# Mutating an antibody Fv against RstA

The target is the DNA-binding transcriptional regulator RstA from Enterobacteriaceae, possibly a single domain of it.

Target sequence: MNTIVFVEDDAEVGSLIAAYLAKHDMQVTVEPRGDQAEETILRENPDLVLLDIMLPGKDGMTICRDLRAKWSGPIVLLTSPR

Starting heavy (HC) and light (LC) variable domains, each numbered sequentially: VH: QVQLKESGPGLVAPSQSLSITCTVSGFSLTSYQVNWVRQPPGKGLEWLGMIYANGDTAYNSALKSRLSISKDNSKSQVFLKMNSLHTDDTARYYCARLFSERLDYWGQGTTLTVSS VL: DIQMTQSPASLSASVGETVTITCRASGNIEALLAWYQQKQGKSPQLLVYYASVLEDGVPSRFSGSGSGTQYSLKINSLQPEDFGSYYCQHYSGSPATFGGGTKLEIK

Here is the predicted structure of the unmutated complex.
């Protein structure tokens, strides 16, 4: 598993986790905009999507549901309250 | 060791076409994206385009009508083609590996001069 | 497309001084920004990614910061090997965009 799209709107959380994953030889693309998530995932065609459920204005479950109509790769939903 | 090396014609006449080859080693083109960047003499870096691991491409919108990027995974080669050359296309041309949203390894570059 | 405005275009400084180079994006780039150093006649080399993460092997006198549309590269206690050109790059999917560059010269 070598490529990841990480959907996360918090720049500090996104960059911290992306840097950690990159130091463990994972290729990470951070998508901070929920309204761009589907386009980015289809373009990058990653091995794994990490998707924060707690996106402002966009429901991560809605993104996951809409994506499933067009893309079949694994999605891990992140549910970390702050 | 990750390495990239550009090779090209050096000198080309206006209106002709350019073909530059980037030969890579130490990584697989099926796992990493490669970007093309150029630098005119004494000027800054200009992104030209890229090829994704899956073979999809993206281009600088100002240049995309003249650019084509392709690759041969089995030969570890990425190709840049540019048509209808102008003297303004005189530059050093680089290929670089994308890893987690940064260009972590660059080739040494190859100079193209467009002159009659 | 996001445009990157880098300043200053050129800068003269003495060894031992501290300098700051800035990039402003035309829209929020969410810290998806890298900094590169290019010495005369050489290829660019990565210094910083994700706005503030130092690439392995880069001296700790380099640091990146910023958020939203405003980003900076700071070089503490300049050394002779630090003179050259510096570029920021925004990468948020495609296309990638470079800043115009900053030429750092010895005074």
């Amino acid at each position: 598993m070598n490529t990841i799209v990480f959907v996360e709107d918090d720049a500090e959380v996104g960059s911290l986790i992306a840097a950690y994953l990159a130091k463990h030889d994972m290729q990470v693309t951070v998508e901070p905009r929920g309204d761009q998530a589907e386009e980015t995932i289809l373009r990058e065609n990653p091995d794994l999507v990490l998707l924060d459920i707690m996106l402002p204005g966009k429901d991560g479950m809605t993104i996951c549901r809409d994506l499933r109509a067009k893309w079949s790769g694994p999605i891990v939903l992140l549910t970390s309250p702050r | 060791q990750v390495q990239l090396k550009e090779s090209g014609p050096g000198l080309v006449a206006p209106s002709q076409s350019l073909s530059i080859t980037c030969t890579v080693s130490g990584f697989s083109l099926t796992s990493y994206q490669v970007n093309w960047v150029r630098q005119p003499p004494g000027k800054g870096l200009e992104w030209l385009g890229m090829i994704y691991a899956n073979g999809d491409t993206a281009y600088n919108s100002a240049l995309k009508s003249r650019l084509s990027i392709s690759k041969d995974n089995s030969k570890s080669q990425v190709f840049l083609k540019m048509n209808s050359l102008h003297t303004d296309d005189t530059a050093r041309y680089y290929c670089a590996r994308l890893f987690s949203e940064r260009l972590d390894y660059w080739g040494q570059g190859t100079t193209l001069t467009v002159s009659s | 497309d996001i445009q990157m405005t880098q300043s200053p275009a050129s800068l003269s400084a003495s060894v031992g001084e501290t300098v700051t180079i800035t990039c402003r994006a035309s829209g929020n780039i969410e810290a998806l920004l890298a900094w590169y150093q290019q010495k005369q006649g050489k290829s660019p080399q990565l210094l910083v990614y994700y706005a503030s993460v130092l690439e392995d092997g880069v001296p700790s006198r380099f640091s990146g910061s910023g958020s939203g549309t405003q980003y900076s590269l700071k070089i503490n206690s300049l050394q002779p090997e630090d003179f050259g050109s510096y570029y920021c790059q925004h990468y948020s999917g495609s296309p990638a965009t470079f800043g115009g560059g900053t030429k750092l010269e010895i005074k």

All structures and binding outcomes here are computational predictions, and none has been measured.

## HC Y52L, D56E and L98F

With these three mutations, predicted affinity falls sharply. In the starting design, HC Y52 in CDR-H2 rests against target E44, HC L98 in CDR-H3 grazes target Q27, and HC D56 has no consistent partner. The candidate cannot be placed reliably on the target, and no single mutation can be blamed.

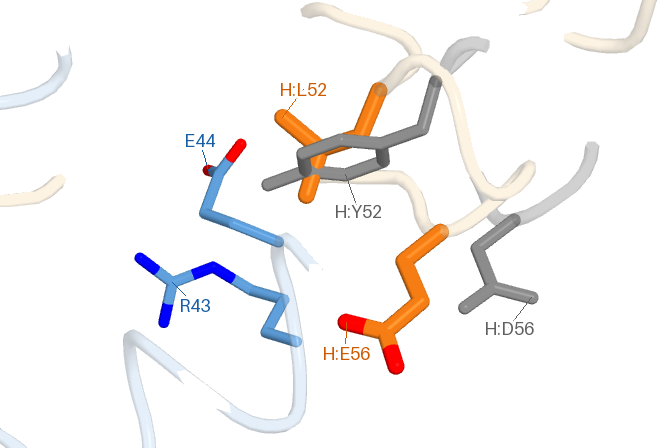
HC Y52L and D56E near target R43 and E44, with old side chains gray, new ones orange and target residues blue. Dashes in these pictures mark polar contacts in a single prediction; the text counts only contacts that most of the models share.

## HC E101H

Predicted binding is essentially unchanged. This CDR-H3 glutamate lies against target T29 and hydrogen-bonds to the backbone of target V30. Histidine keeps both interactions and adds packing on V30. Gains elsewhere, at target Q27 and R43, may be offset by losses at target E44 and M26. The glutamate stays.

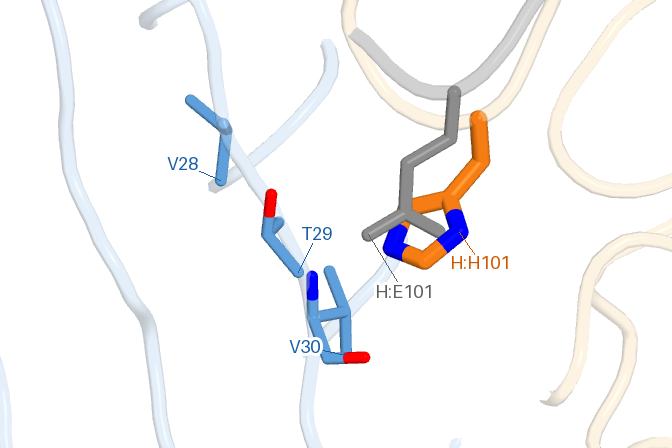
HC E101H beside target V28, T29 and V30.

## HC L98I and F99E, LC Y50F

Predicted binding is greatly reduced, and no reliable pose emerges. HC L98 is peripheral, but HC F99 covers target A22 and D25 through Q27, while LC Y50 lies across target S15, A18, A19 and V30. Replacing a ring with a carboxylate near target D25 is a plausible liability, though the three mutations cannot be separated.

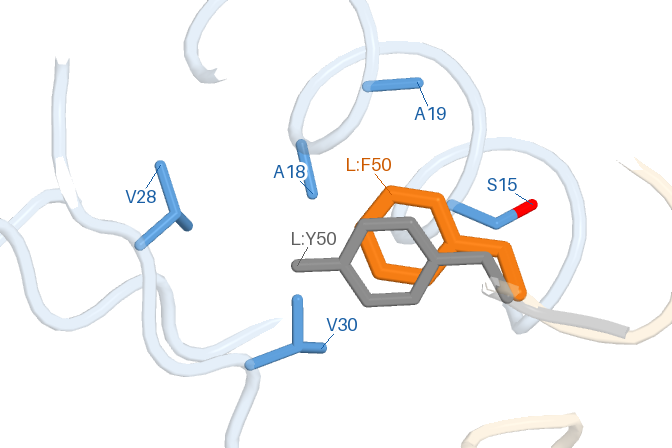
LC Y50F, laid onto the earlier pose, with target S15, A18, A19, V28 and V30.

## HC E101Q

Predicted affinity rises, making this the best design so far. Glutamine keeps the contact with target T29 and the hydrogen bond to the V30 backbone, and also packs on V30. HC Y32 and N54 pick up target Q27 and R43, while HC F99 loses target A22.

A neutral amide may suit this partly nonpolar strand better than a carboxylate. Charge is probably only part of it, since histidine brought no predicted gain.

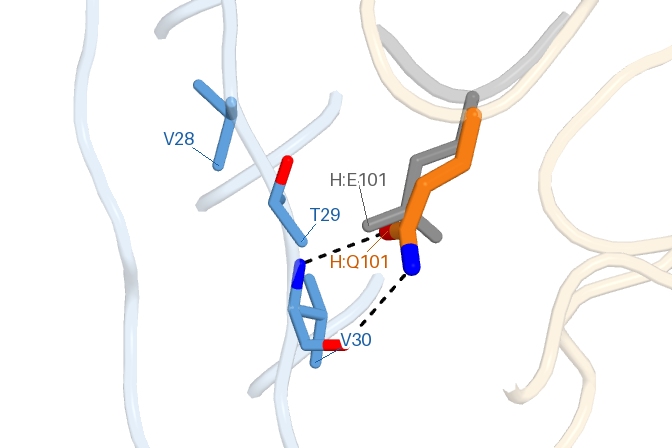
HC E101Q beside target V28, T29 and V30.

## HC S100Q

Here predicted affinity drops steeply. The CDR-H3 serine sits against target V28 and hydrogen-bonds to the backbone of both M26 and V28. With glutamine, the Fv has no dependable pose. The likely reason is reach: a longer side chain cannot offer its polar group so close to the main chain.

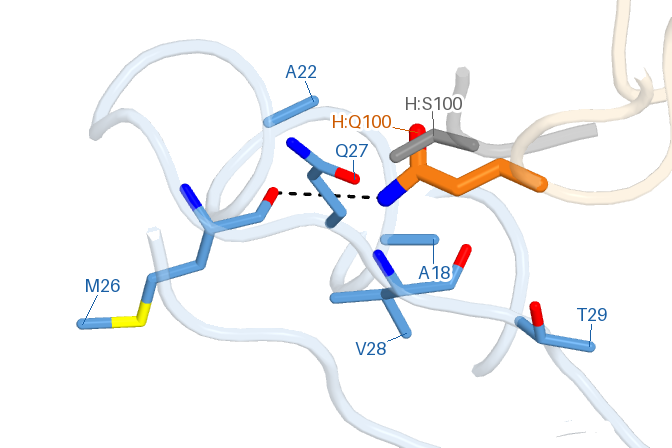
HC S100Q among target A18, A22 and M26 through T29.

## LC E30Y

Predicted binding is greatly improved, and the candidate becomes the best design so far. Both glutamate and tyrosine at this CDR-L1 position pack on target P32, and the HC Y32 and N54 contacts with target Q27 and R43 are lost, so the gain does not come from new partners. Aromatic rings stack well on proline, which may explain it; removing a negative charge near target D9 could also help.

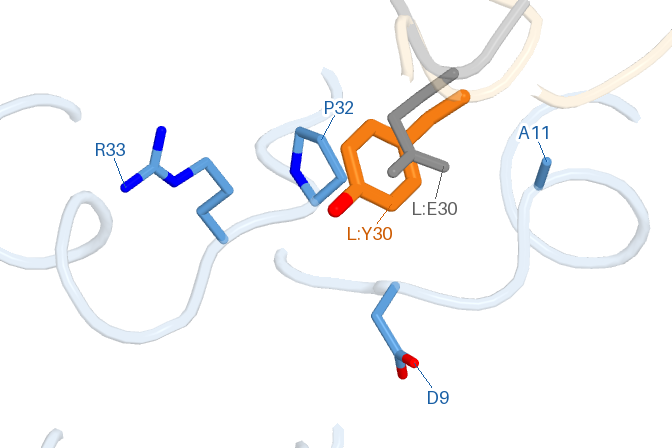
LC E30Y with target D9, A11, P32 and R33.

## HC Q101H

Histidine in place of glutamine lowers predicted affinity. Both pack on target T29 and V30 and hydrogen-bond to the V30 backbone, so the contacts do not explain the difference. The result does agree with the earlier comparison, in which histidine only matched glutamate. Glutamine is kept.

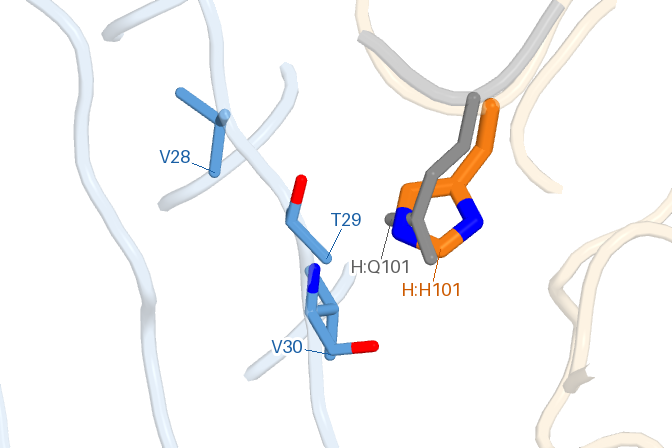
HC Q101H beside target V28, T29 and V30.

## HC S31E and F99W, LC A31G

Predicted binding is reduced. HC 31 goes from brushing target Q27 to bonding with it through its backbone, but HC L98 and S100 lose their own backbone bonds to Q27. Tryptophan keeps phenylalanine's contacts with target D25 through Q27 and gives up A22. LC 31 stays marginal, near target A11. The larger ring may unsettle CDR-H3, but this candidate does not isolate it.

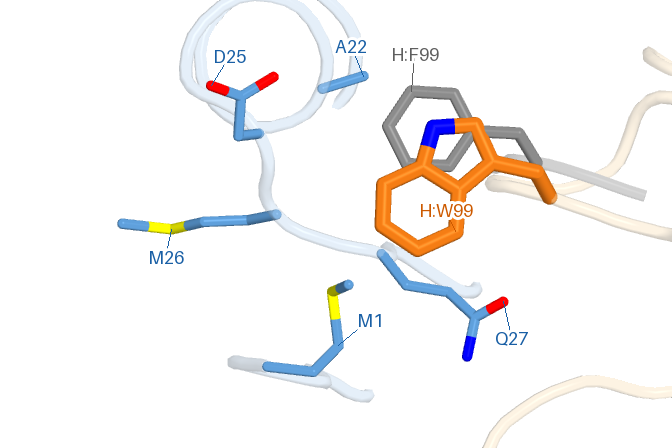
HC F99W with target M1, A22, D25, M26 and Q27.

## LC Y30K

Lysine causes a large fall in predicted affinity. It still touches target P32 and adds packing on target A11 and a hydrogen bond to the D9 backbone. Elsewhere, LC Y50 gains a bond to the target V28 backbone and HC Y52 loses target E44.

New contacts need not mean stronger predicted binding. Tyrosine far outperforms residues of either charge, which suggests that its ring against the proline is what matters.

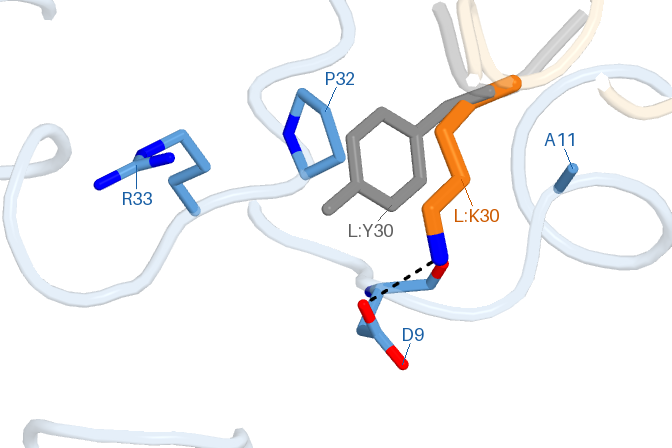
LC Y30K with target D9, A11, P32 and R33.

## HC F99W, LC Y49K and Y50S

Predicted binding is much reduced, with no credible pose to inspect. Framework residue LC Y49 only skims target K23, but lysine would bring a like charge near it. Serine at LC 50 removes the ring covering the target helix at S15, A18 and A19. Either could compound the change at HC 99, and all three are dropped.

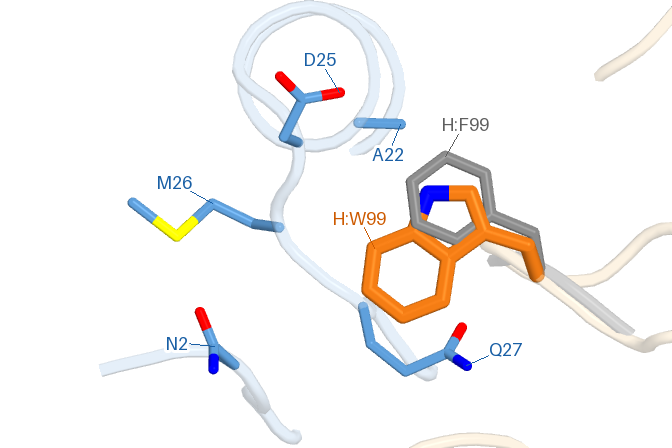
HC F99W, laid onto the earlier pose, with target N2, A22, D25, M26 and Q27.

## HC S100R

Predicted affinity falls heavily. The serine now bonds to the backbone of target M26 and V28 and, through its own backbone, to target Q27. Arginine, like glutamine, leaves no reliable pose. It has hydrogen-bond donors to spare, but probably no room to use them.

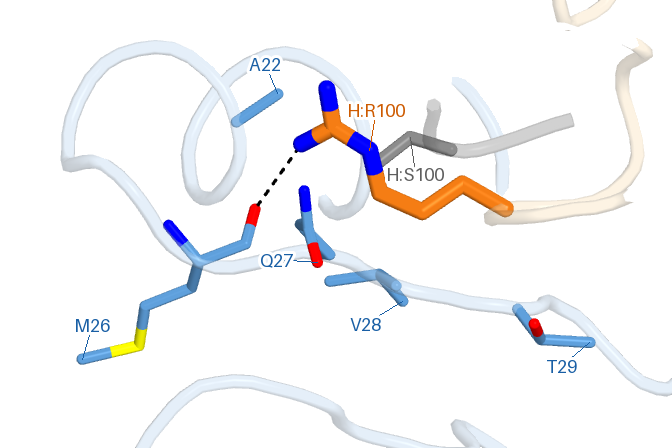
HC S100R among target A22 and M26 through T29.

## LC Y49F

Removing this hydroxyl leaves predicted binding about the same. A glancing contact with target K23 becomes an equally light one with target A22, so the hydroxyl appears to contribute little. Tyrosine is retained.

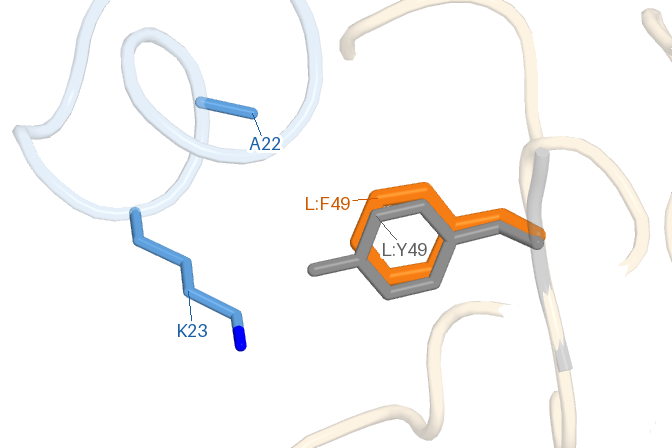
LC Y49F near target A22 and K23.

## HC S100F

Predicted binding is sharply reduced. Phenylalanine packs on target T3 and Q27 through T29, but the serine's hydrogen bonds disappear and the pose shifts. HC Q33 and Y52 lose target E44, and HC N54 loses the target R43 backbone. Making room for the ring seems to pull the heavy chain off its other anchors.

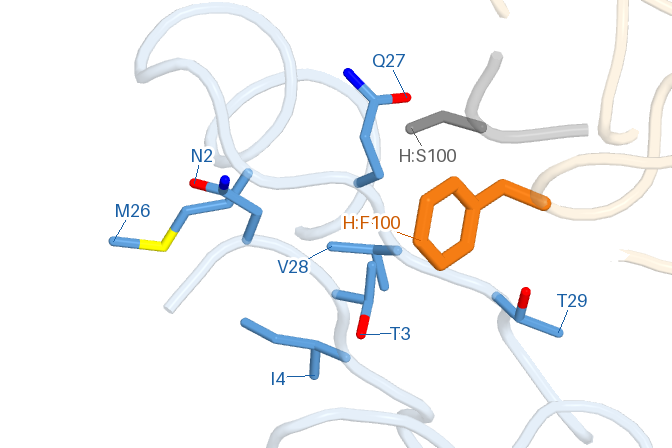
HC S100F with target N2, T3, I4 and M26 through T29.

## HC Y32L, LC A31N and P95S

Together these raise predicted affinity, and all three pass into the best design so far. In CDR-H1, tyrosine only grazed target Q27, whereas leucine packs on Q27 and M1, with HC S31 and F99 also reaching M1. LC N31 firms up a faint contact with target A11. LC 95, in CDR-L3, has no regular partner before or after, though nearby LC G93 gains a backbone hydrogen bond to target R43.

Some contacts go: HC Y52 with target E44, HC L98 with Q27, and the packing of HC S100 on V28. Nonpolar packing around the methionine is an attractive explanation, but the credit belongs to the set.

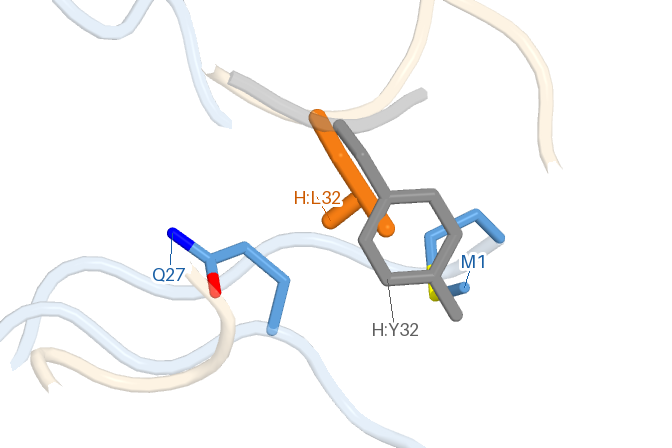
HC Y32L with target M1 and Q27.

## HC S100D, LC V53I and Y91M

The result is a large drop in predicted affinity. Aspartate packs on target Q27 and V28 and keeps a bond to the V28 backbone, but loses the bonds to M26 and Q27. LC I53 touches target A19 as valine did, although LC Y50 slips off it, and LC M91 gives up a faint contact with target E44.

A carboxylate cannot replace a hydroxyl as a donor, so HC S100D is a reasonable suspect, though it is not tested alone.

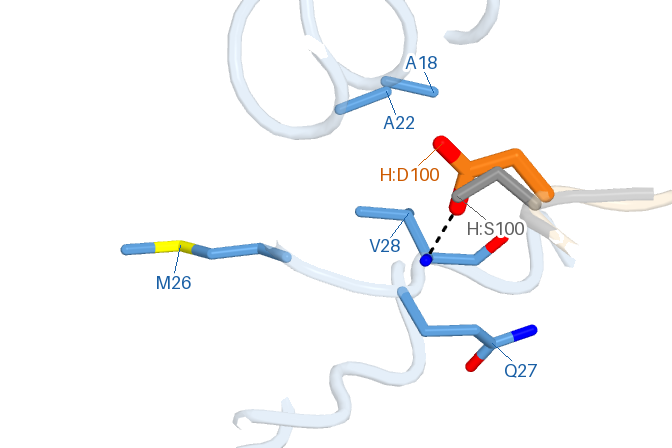
HC S100D among target A18, A22, M26, Q27 and V28.

## HC F99Y, LC L32F and G93E

Predicted binding is greatly reduced. HC Y99 keeps target M1 and Q27 but trades D25 and M26 for A22, and HC S100 loses its bonds to M26 and Q27. LC F32 covers target V30 and P32, as leucine did. LC E93 gives up glycine's backbone bond to target R43, packs on T40 and brings its charge close to E44. Repulsion and a disturbed CDR-H3 could both contribute.

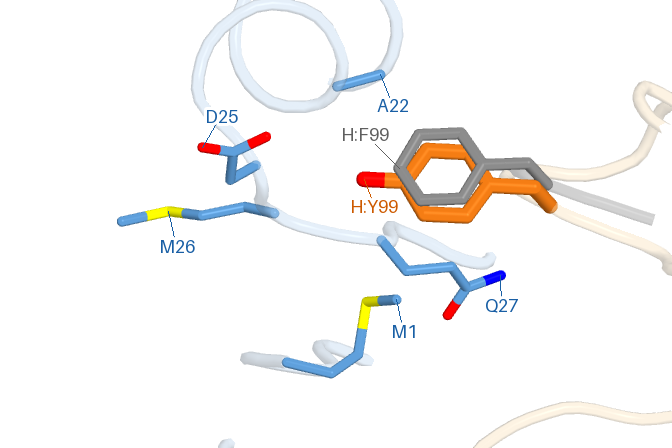
HC F99Y with target M1, A22, D25, M26 and Q27.

## LC G93S

Predicted affinity holds roughly steady. Serine preserves the backbone bond to target R43 and adds a hydrogen bond to target Q36. HC N54 switches its bond from the R43 backbone to that of target L42 and, with HC D56, packs on R43. The extra contacts bring no clear benefit, so glycine stays.

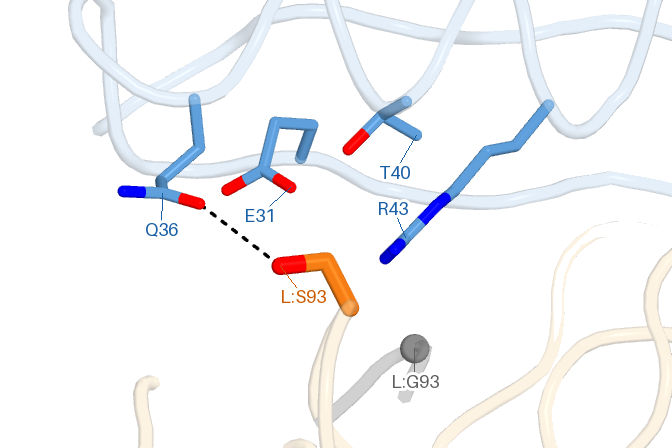
LC G93S with target E31, Q36, T40 and R43.

## The best design

The best design overall carries HC Y32L and E101Q with LC E30Y, A31N and P95S. Its interface is modelled with confidence, and predicted binding is greatly improved over the start.

Final sequences: VH: QVQLKESGPGLVAPSQSLSITCTVSGFSLTSLQVNWVRQPPGKGLEWLGMIYANGDTAYNSALKSRLSISKDNSKSQVFLKMNSLHTDDTARYYCARLFSQRLDYWGQGTTLTVSS VL: DIQMTQSPASLSASVGETVTITCRASGNIYNLLAWYQQKQGKSPQLLVYYASVLEDGVPSRFSGSGSGTQYSLKINSLQPEDFGSYYCQHYSGSSATFGGGTKLEIK

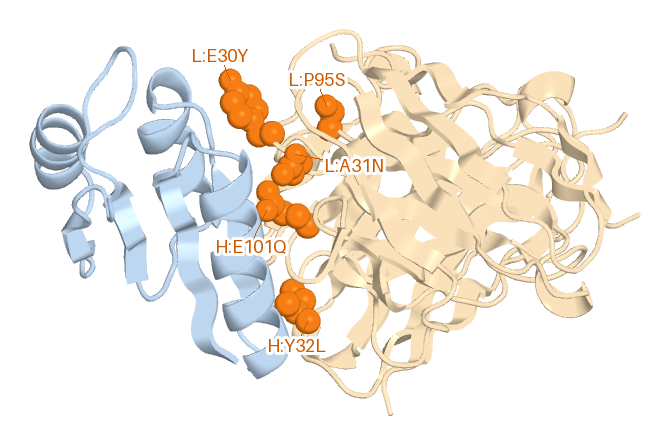
The final complex, with the target pale blue, the binder pale orange and side chains that differ from the start as orange spheres.

## What RstA wants from a binder

The predictions favor a close fit along target M26 through V30, held by hydrogen bonds to its backbone. They call for the small hydroxyl of serine at HC 100 and prefer glutamine to glutamate or histidine at HC 101. Phenylalanine at HC 99 and leucine at HC 32 pack around target M1 and Q27, though both positions were varied only in combination.

On the light chain, the clearest preference is tyrosine at LC 30 against target P32, with LC L32 alongside. LC Y50 and V53 cover the alanine-rich helix face, and LC D56 forms a salt bridge with target K23. At the other edge, polar groups on HC Q33, Y52 and N54 and the LC G93 backbone engage target R43 and E44. These supporting contacts appear in the model, but their individual worth is largely untested.

The predictions argue against bulk at HC 100 and against either charge at LC 30. More tentatively, they disfavor acidic side chains at HC 99, HC 100 and LC 93, and removing the ring at LC 50.